# A helical minibinder against carbon monoxide dehydrogenase

A proline sits in a loop of the target, between a glycine and a phenylalanine, with lysines nearby. This is the binding site on carbon monoxide dehydrogenase from a Deltaproteobacteria bacterium, and facing it is a 65-residue minibinder. Every structure and binding effect described here is predicted by computation, not measured.

Target sequence: MHFGGISLQFQKEVEILAPREKVWQFIWDVDRFIACVPGCKEAKTIEEGKRYSATMVEKVGPFKVEFPTTIEVLEREELTHIKAQASGADNKIGSRMKLDLDVNLREQGDKTILGFVAGVDILGKLAALGHGIIKRKADQVLDEFAQAVKTKLEGDR

Starting binder: SFFRKLSKSERKEVMEILEDILEYLLDLFNESEDEEIKEKIDRLHDIFLPMWLEIYDIDEEEAKQ

Backbone model:
């Protein structure tokens, strides 16, 4: 059997009722920020500001996948932009995932606009599900992530 | 197709069975060291995965109505 590959691109903007400085500080509280991803477990700092790890557990189509994931920060423009890459593999399903992530902040009045632009490459048996199923799952994960981040930043407990 | 004649609850039951089959085939594939056996397991997987996908599509169509 030959496993194909899928490349997808996603984007999301969320308005947060908080100063840009507070949003930036939360993003760099990376254990809490990454933990907002649904299915994220054991988020850890490996090298502050540069490398992190987490395990992502999700159901994608008929498959339950578990990706031990390494995250590397590639670029940082204070209060404005972060570029990161993540990669992981699930040996049971014989699949690999790479994620390129751009996180952008801008002010709009008394709000912060938090933007995500993501590129996902998937290789192996998981790619056989096709673009539609994978895109819907990725959109769902990104929507839930963005809402969780918004809730934590706007929540006064 | 045949799956369209099933109720929503019947389709859910079939999907769960298909998920179990697909997971079992993955386990057998990963445990085997025989390439000919692995090829046969892949062909079985290629039979069952489209069935799951067909039911998924039917359920998506019904949710939009």
């Amino acid at each position: 059997m030959h496993f194909g590959g899928i490349s997808l691109q996603f984007q999301k903007e969320v308005e947060i009722l908080a100063p840009r400085e507070k949003v930036w500080q939360f993003i760099w509280d990376v254990d809490r920020f990454i933990a907002c991803v649904p299915g994220c477990k054991e988020a850890k700092t490996i090298e502050e500001g540069k490398r992190y790890s987490a395990t992502m557990v999700e159901k994608v189509g008929p498959f339950k996948v578990e990706f031990p994931t390494t995250i590397e920060v590639l670029e940082r423009e204070e209060l404005t932009h972060i570029k990161a890459q993540a990669s992981g593999a699930d040996n049971k399903i014989g699949s690999r995932m790479k994620l390129d992530l751009d996180v952008n902040l801008r002010e709009q009045g008394d709000k912060t606009i938090l933007g995500f632009v993501a590129g996902v490459d998937i290789l192996g048996k998981l790619a056989a599900l096709g673009h539609g199923i994978i895109k819907r799952k990725a959109d769902q994960v990104l929507d839930e992530f963005a809402q969780a981040v918004k809730t934590k930043l706007e929540g006064d407990r | 197709s045949f799956f369209r004649k099933l109720s929503k609850s019947e389709r859910k039951e079939v999907m769960e069975i298909l998920e179990d089959i697909l997971e079992y085939l993955l386990d057998l594939f990963n445990e085997s060291e025989d390439e000919e056996i692995k090829e046969k397991i892949d062909r079985l997987h290629d039979i069952f995965l489209p069935m799951w996908l067909e039911i998924y599509d039917i359920d998506e169509e019904e949710a939009k109505q």

Each step mutates the reference, meaning the best binder so far, and is compared with it.

## Along the two helices

We begin with L22F+E23W+D27Y+L53M. Binder Leu22 rests on target Pro62, Glu23 and Asp27 form salt bridges with target Lys92, and Leu53 grazes target Leu129 and Ile133. Predicted affinity falls steeply, and the variant has no reliable placement. Trading Lys92's acidic partners for bulky rings is a plausible cause, though the mutations cannot be separated.

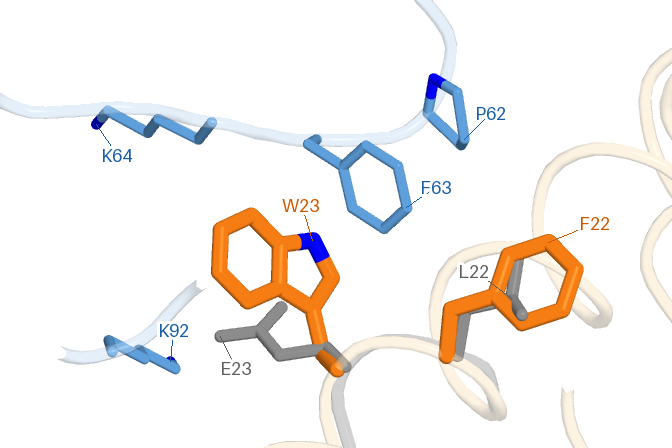
E23W and L22F, with the variant overlaid on the reference pose near Pro62, Phe63 and Lys92; old side chains are gray, new ones orange and target residues blue. Only one of the repeated predictions is pictured each time, with dashes for its possible hydrogen bonds; some don't hold up in repeat predictions, and the text doesn't count them.

E60D shortens a helix 2 acid that only brushes target Arg136. Predicted affinity holds level, so Glu60 stays. Asp60 does form a salt bridge with the arginine, a reminder that an added contact need not bring a net gain.

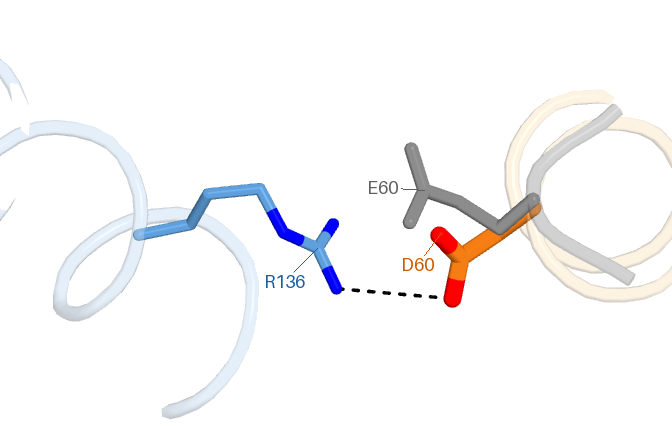
E60D beside target Arg136.

E19Q alters a helix 1 glutamate that pairs with target Lys59 and lies against Pro62. The result is a large fall in predicted affinity, with no dependable pose. Glutamine is nearly the same shape but neutral, which points to the charge as the important feature.

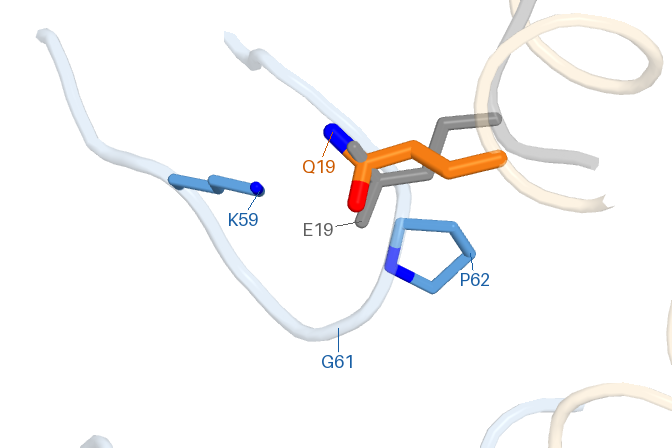
E19Q with target Lys59, Gly61 and Pro62.

## Around target Lys125 and Lys92

D42E lengthens the helix 2 aspartate that pairs with target Lys125. Predicted affinity falls. Glu42 instead leans on target Met1 and hydrogen-bonds to its backbone, while binder Leu26 loses touch with Lys125 and Tyr56 loses its hydrogen bond to target Arg136. The extra methylene seems to carry the charge away from a better partner.

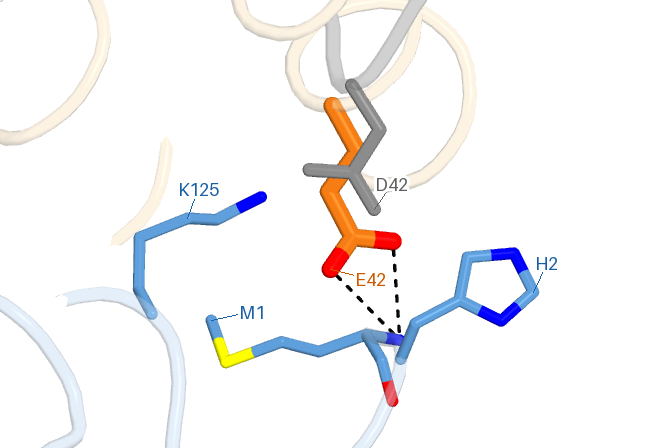
D42E with target Met1, His2 and Lys125.

On helix 1, E23D shortens one of the acids paired with target Lys92. Predicted affinity rises, and this variant becomes the reference. Asp23 keeps the same salt bridge, so the contacts alone do not explain the gain. Perhaps the shorter side chain gives up less freedom on binding.

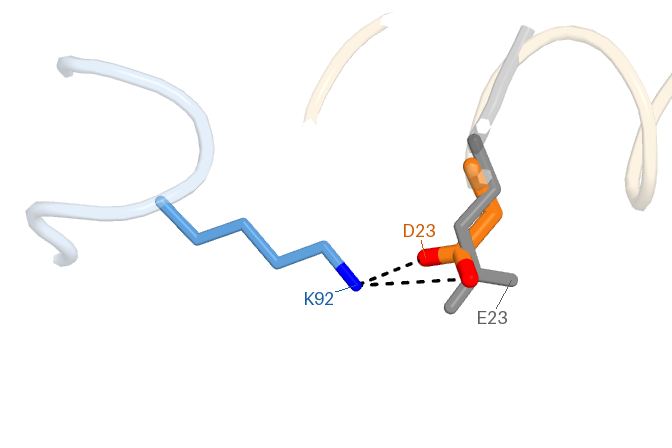
E23D beside target Lys92.

H45I replaces a binder histidine that lies against target Phe63 and Lys125. Here predicted affinity drops. Ile45 misses Phe63 and hardly reaches Lys125, and binder Leu26 also loses contact with that lysine. A flat ring probably spans this gap better than a branched side chain, even a more hydrophobic one.

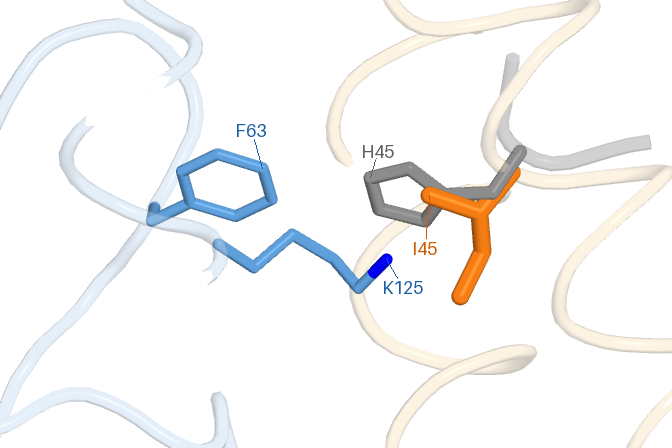
H45I with target Phe63 and Lys125.

## The binder's framework

L18I+D34S+P50A+D59N changes positions in both helices and the connecting loop, none in lasting contact with the target. Predicted affinity rises, and all four are carried forward. The new residues make no lasting contact either. Removing a proline may regularize helix 2, but no mutation can be credited individually. Binder Leu26 loses its contact with target Lys125 here too, so that loss alone is unlikely to explain the earlier falls.

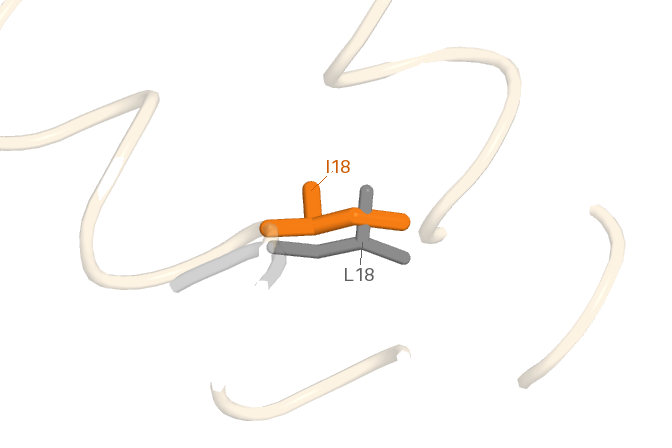
L18I, with no target residue close enough to draw.

## Around target Pro62 and Phe63

Next comes D23E+D46E+L49A+E60N. In the current reference, binder Asp23, Asp46 and Glu60 pair with target Lys92, Lys125 and Arg136 respectively, and Leu49 sits against target Phe63. Predicted affinity falls sharply, leaving no trustworthy pose. Undoing E23D probably contributes, and alanine would cover less of Phe63, but the individual costs are unknown.

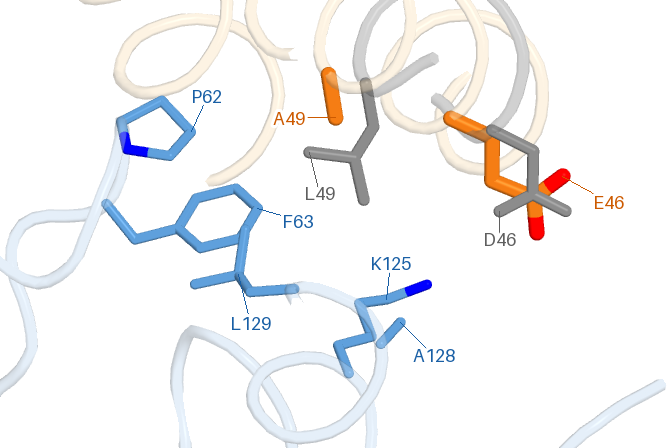
L49A and D46E near target Pro62, Phe63 and Lys125.

In E19Y+D42K+H45K+W52M, the outgoing Glu19 and Asp42 pair with target Lys59 and Lys125. Binder His45 touches Phe63 and Lys125, and Trp52 covers target Gly61 and Pro62. A large drop in predicted affinity follows, and the binder cannot be placed with confidence. Losing Glu19's charge could be enough, judging by E19Q, and new lysines facing Lys125 would be expected to repel it.

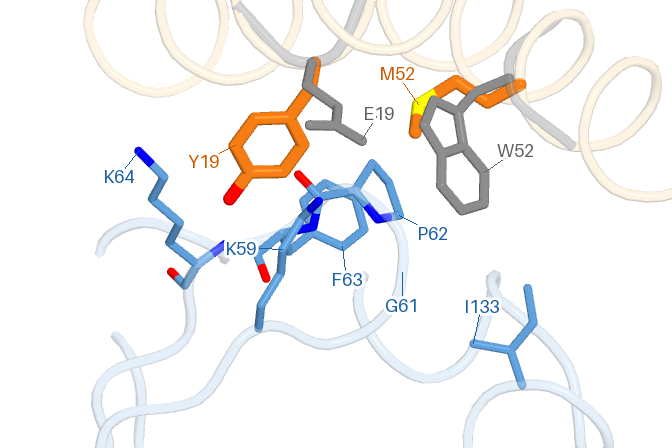
E19Y and W52M, with the variant overlaid on the reference pose near target Lys59, Gly61, Pro62 and Phe63.

D46E+W52F+Y56F+E60R runs along helix 2. Binder Asp46 pairs with target Lys125 and Trp52 lies over Gly61 and Pro62. Tyr56 touches target Ile133 and hydrogen-bonds to Arg136, which also pairs with Glu60. Predicted affinity falls a long way, and no convincing pose emerges. The smaller ring at 52, the missing hydroxyl at 56 and an arginine facing Arg136 are all suspects.

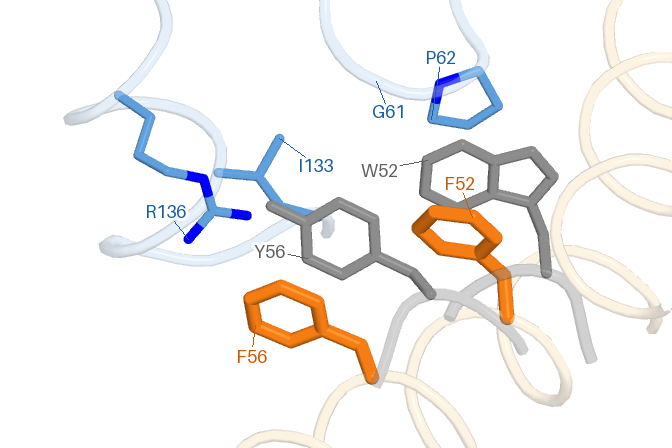
W52F and Y56F with target Gly61, Pro62, Ile133 and Arg136.

## Outlying positions and the Lys125 patch

I37E puts a charge on helix 2, where the isoleucine has no persistent target contact. Predicted affinity is essentially unchanged, and the reference stands. Glu37 also stays clear of the target, though binder Asp42 picks up a hydrogen bond to the backbone of target Met1.

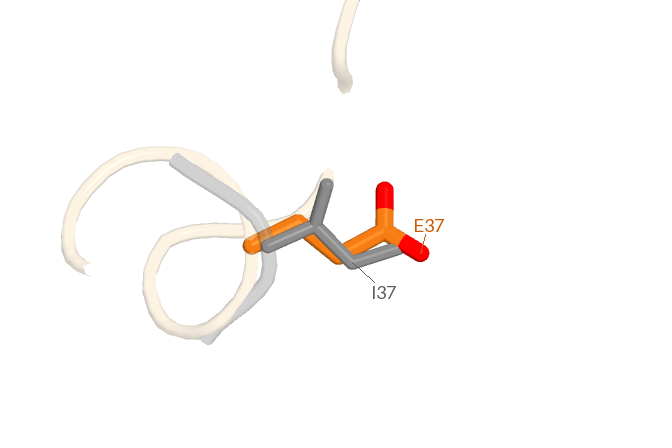
I37E, with no target residue within drawing range.

S9A changes a helix 1 serine outside the interface. It makes no real difference to predicted affinity and is not kept. The alanine likewise has no regular partner on the target.

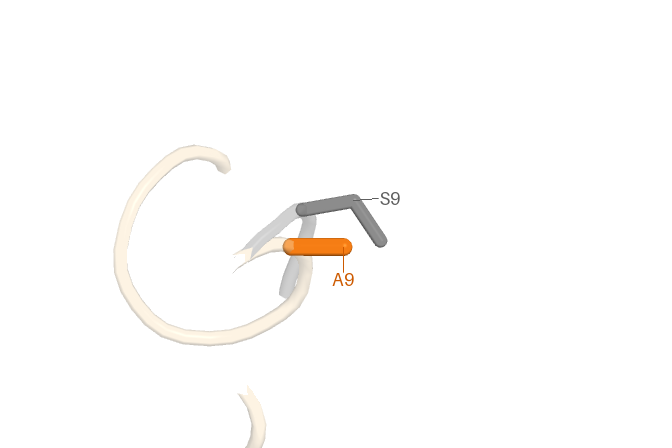
S9A, shown without nearby target residues.

L26M+D42N+H45S+D46Y returns to the interface. Binder Leu26 nestles against target Phe63, Lys92 and Ile93, Asp42 and Asp46 pair with Lys125, and His45 touches Phe63 and Lys125. Predicted affinity falls heavily. Met26 keeps Lys92 and Ile93 but loses Phe63, and Ser45 merely skims Lys125. Asn42 hydrogen-bonds to that lysine, Tyr46 rests on it and on target Phe3, and binder Leu49 gains contact with Pro62. These additions apparently cannot make up for the lost salt bridges and the poorer coverage of Phe63.

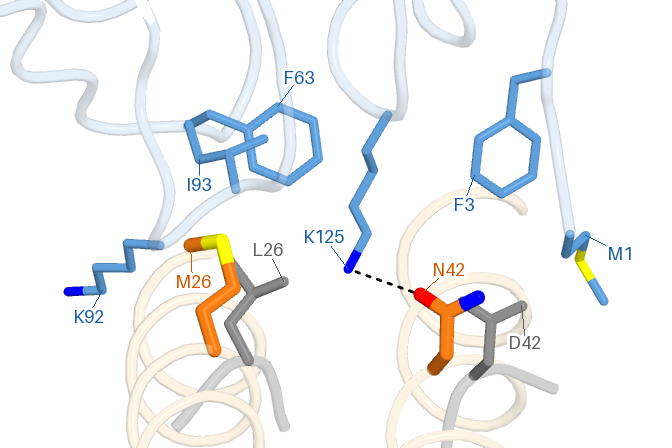
L26M and D42N near target Met1, Phe63, Lys92, Ile93 and Lys125.

## The binder's ends and the Lys59 edge

K64R swaps a lysine near the binder's C terminus that does not regularly touch the target. Predicted affinity stays put, as does the reference. The arginine preserves the charge and finds no partner either.

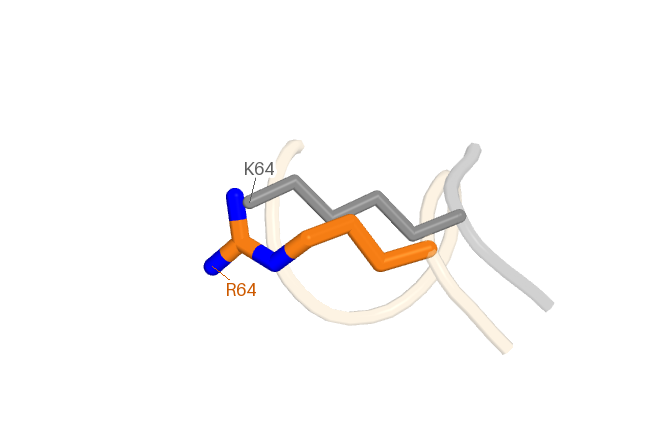
K64R, with no target residue near enough to show.

Toward the other end, K8L replaces another lysine outside the interface. With predicted affinity about the same, the mutation is left behind. Leu8 also remains out of contact, which probably explains the indifference.

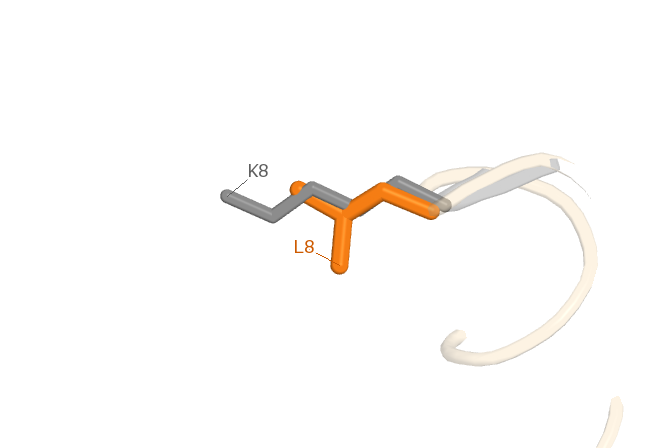
K8L, with no target residue in range.

E19I revisits the binder glutamate that pairs with target Lys59 and touches Pro62. Predicted affinity falls markedly. Ile19 still touches the proline, but the salt bridge is gone, the binder shifts, and Tyr56 loses its hydrogen bond to target Arg136. Together with E19Q, this suggests that the charge helps hold the whole binder in position.

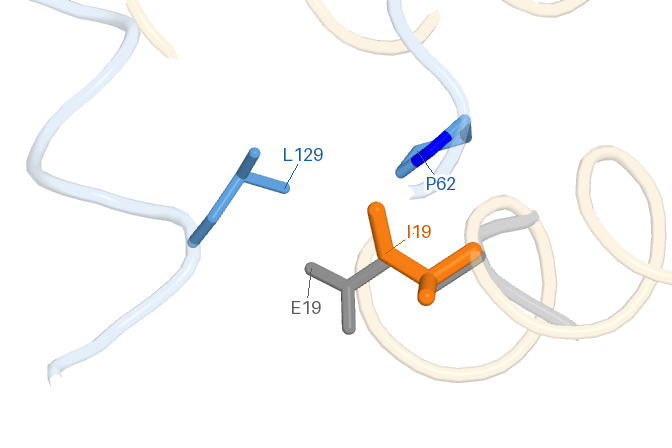
E19I near target Pro62 and Leu129, with the reference binder overlaid on the new pose.

## What the site asks for

The best design carries L18I+E23D+D34S+P50A+D59N. Its predicted affinity is far above the starting binder's, and its interface is modelled with confidence.

Final binder: SFFRKLSKSERKEVMEIIEDILDYLLDLFNESESEEIKEKIDRLHDIFLAMWLEIYDINEEEAKQ

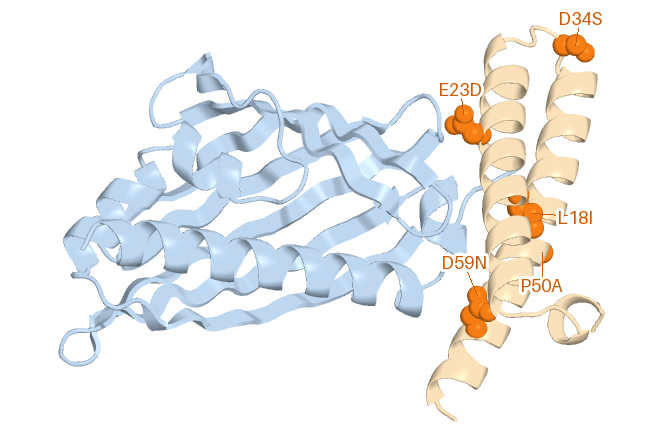
The final complex, with the target pale blue, the binder pale orange and the mutated side chains as orange spheres.

The predictions favor a nonpolar center ringed by acids. Binder Leu22, Leu26, His45, Leu49 and Trp52 cover the target's Gly61, Pro62 and Phe63, with Leu26 also reaching Ile93. Of these, only position 45 is tested alone, and there histidine is preferred to isoleucine.

At the rim, the clearest preference is for binder Glu19 opposite target Lys59. Aspartate is favored over glutamate at 23, facing Lys92, and at 42, facing Lys125. Binder Asp27 and Asp46 support those same lysines, Asn30 hydrogen-bonds to the backbone of Lys92, and Tyr56 meets Ile133 and Arg136, though none of their contributions is isolated. Either acid serves at 60.

The predictions argue against neutralizing Glu19 or lengthening the short acids. Less directly, they discourage uncovering Phe63 or placing positive charges opposite the target's own. Single mutations away from the interface change little, but the combined framework change shows that residues out of contact can still raise predicted affinity.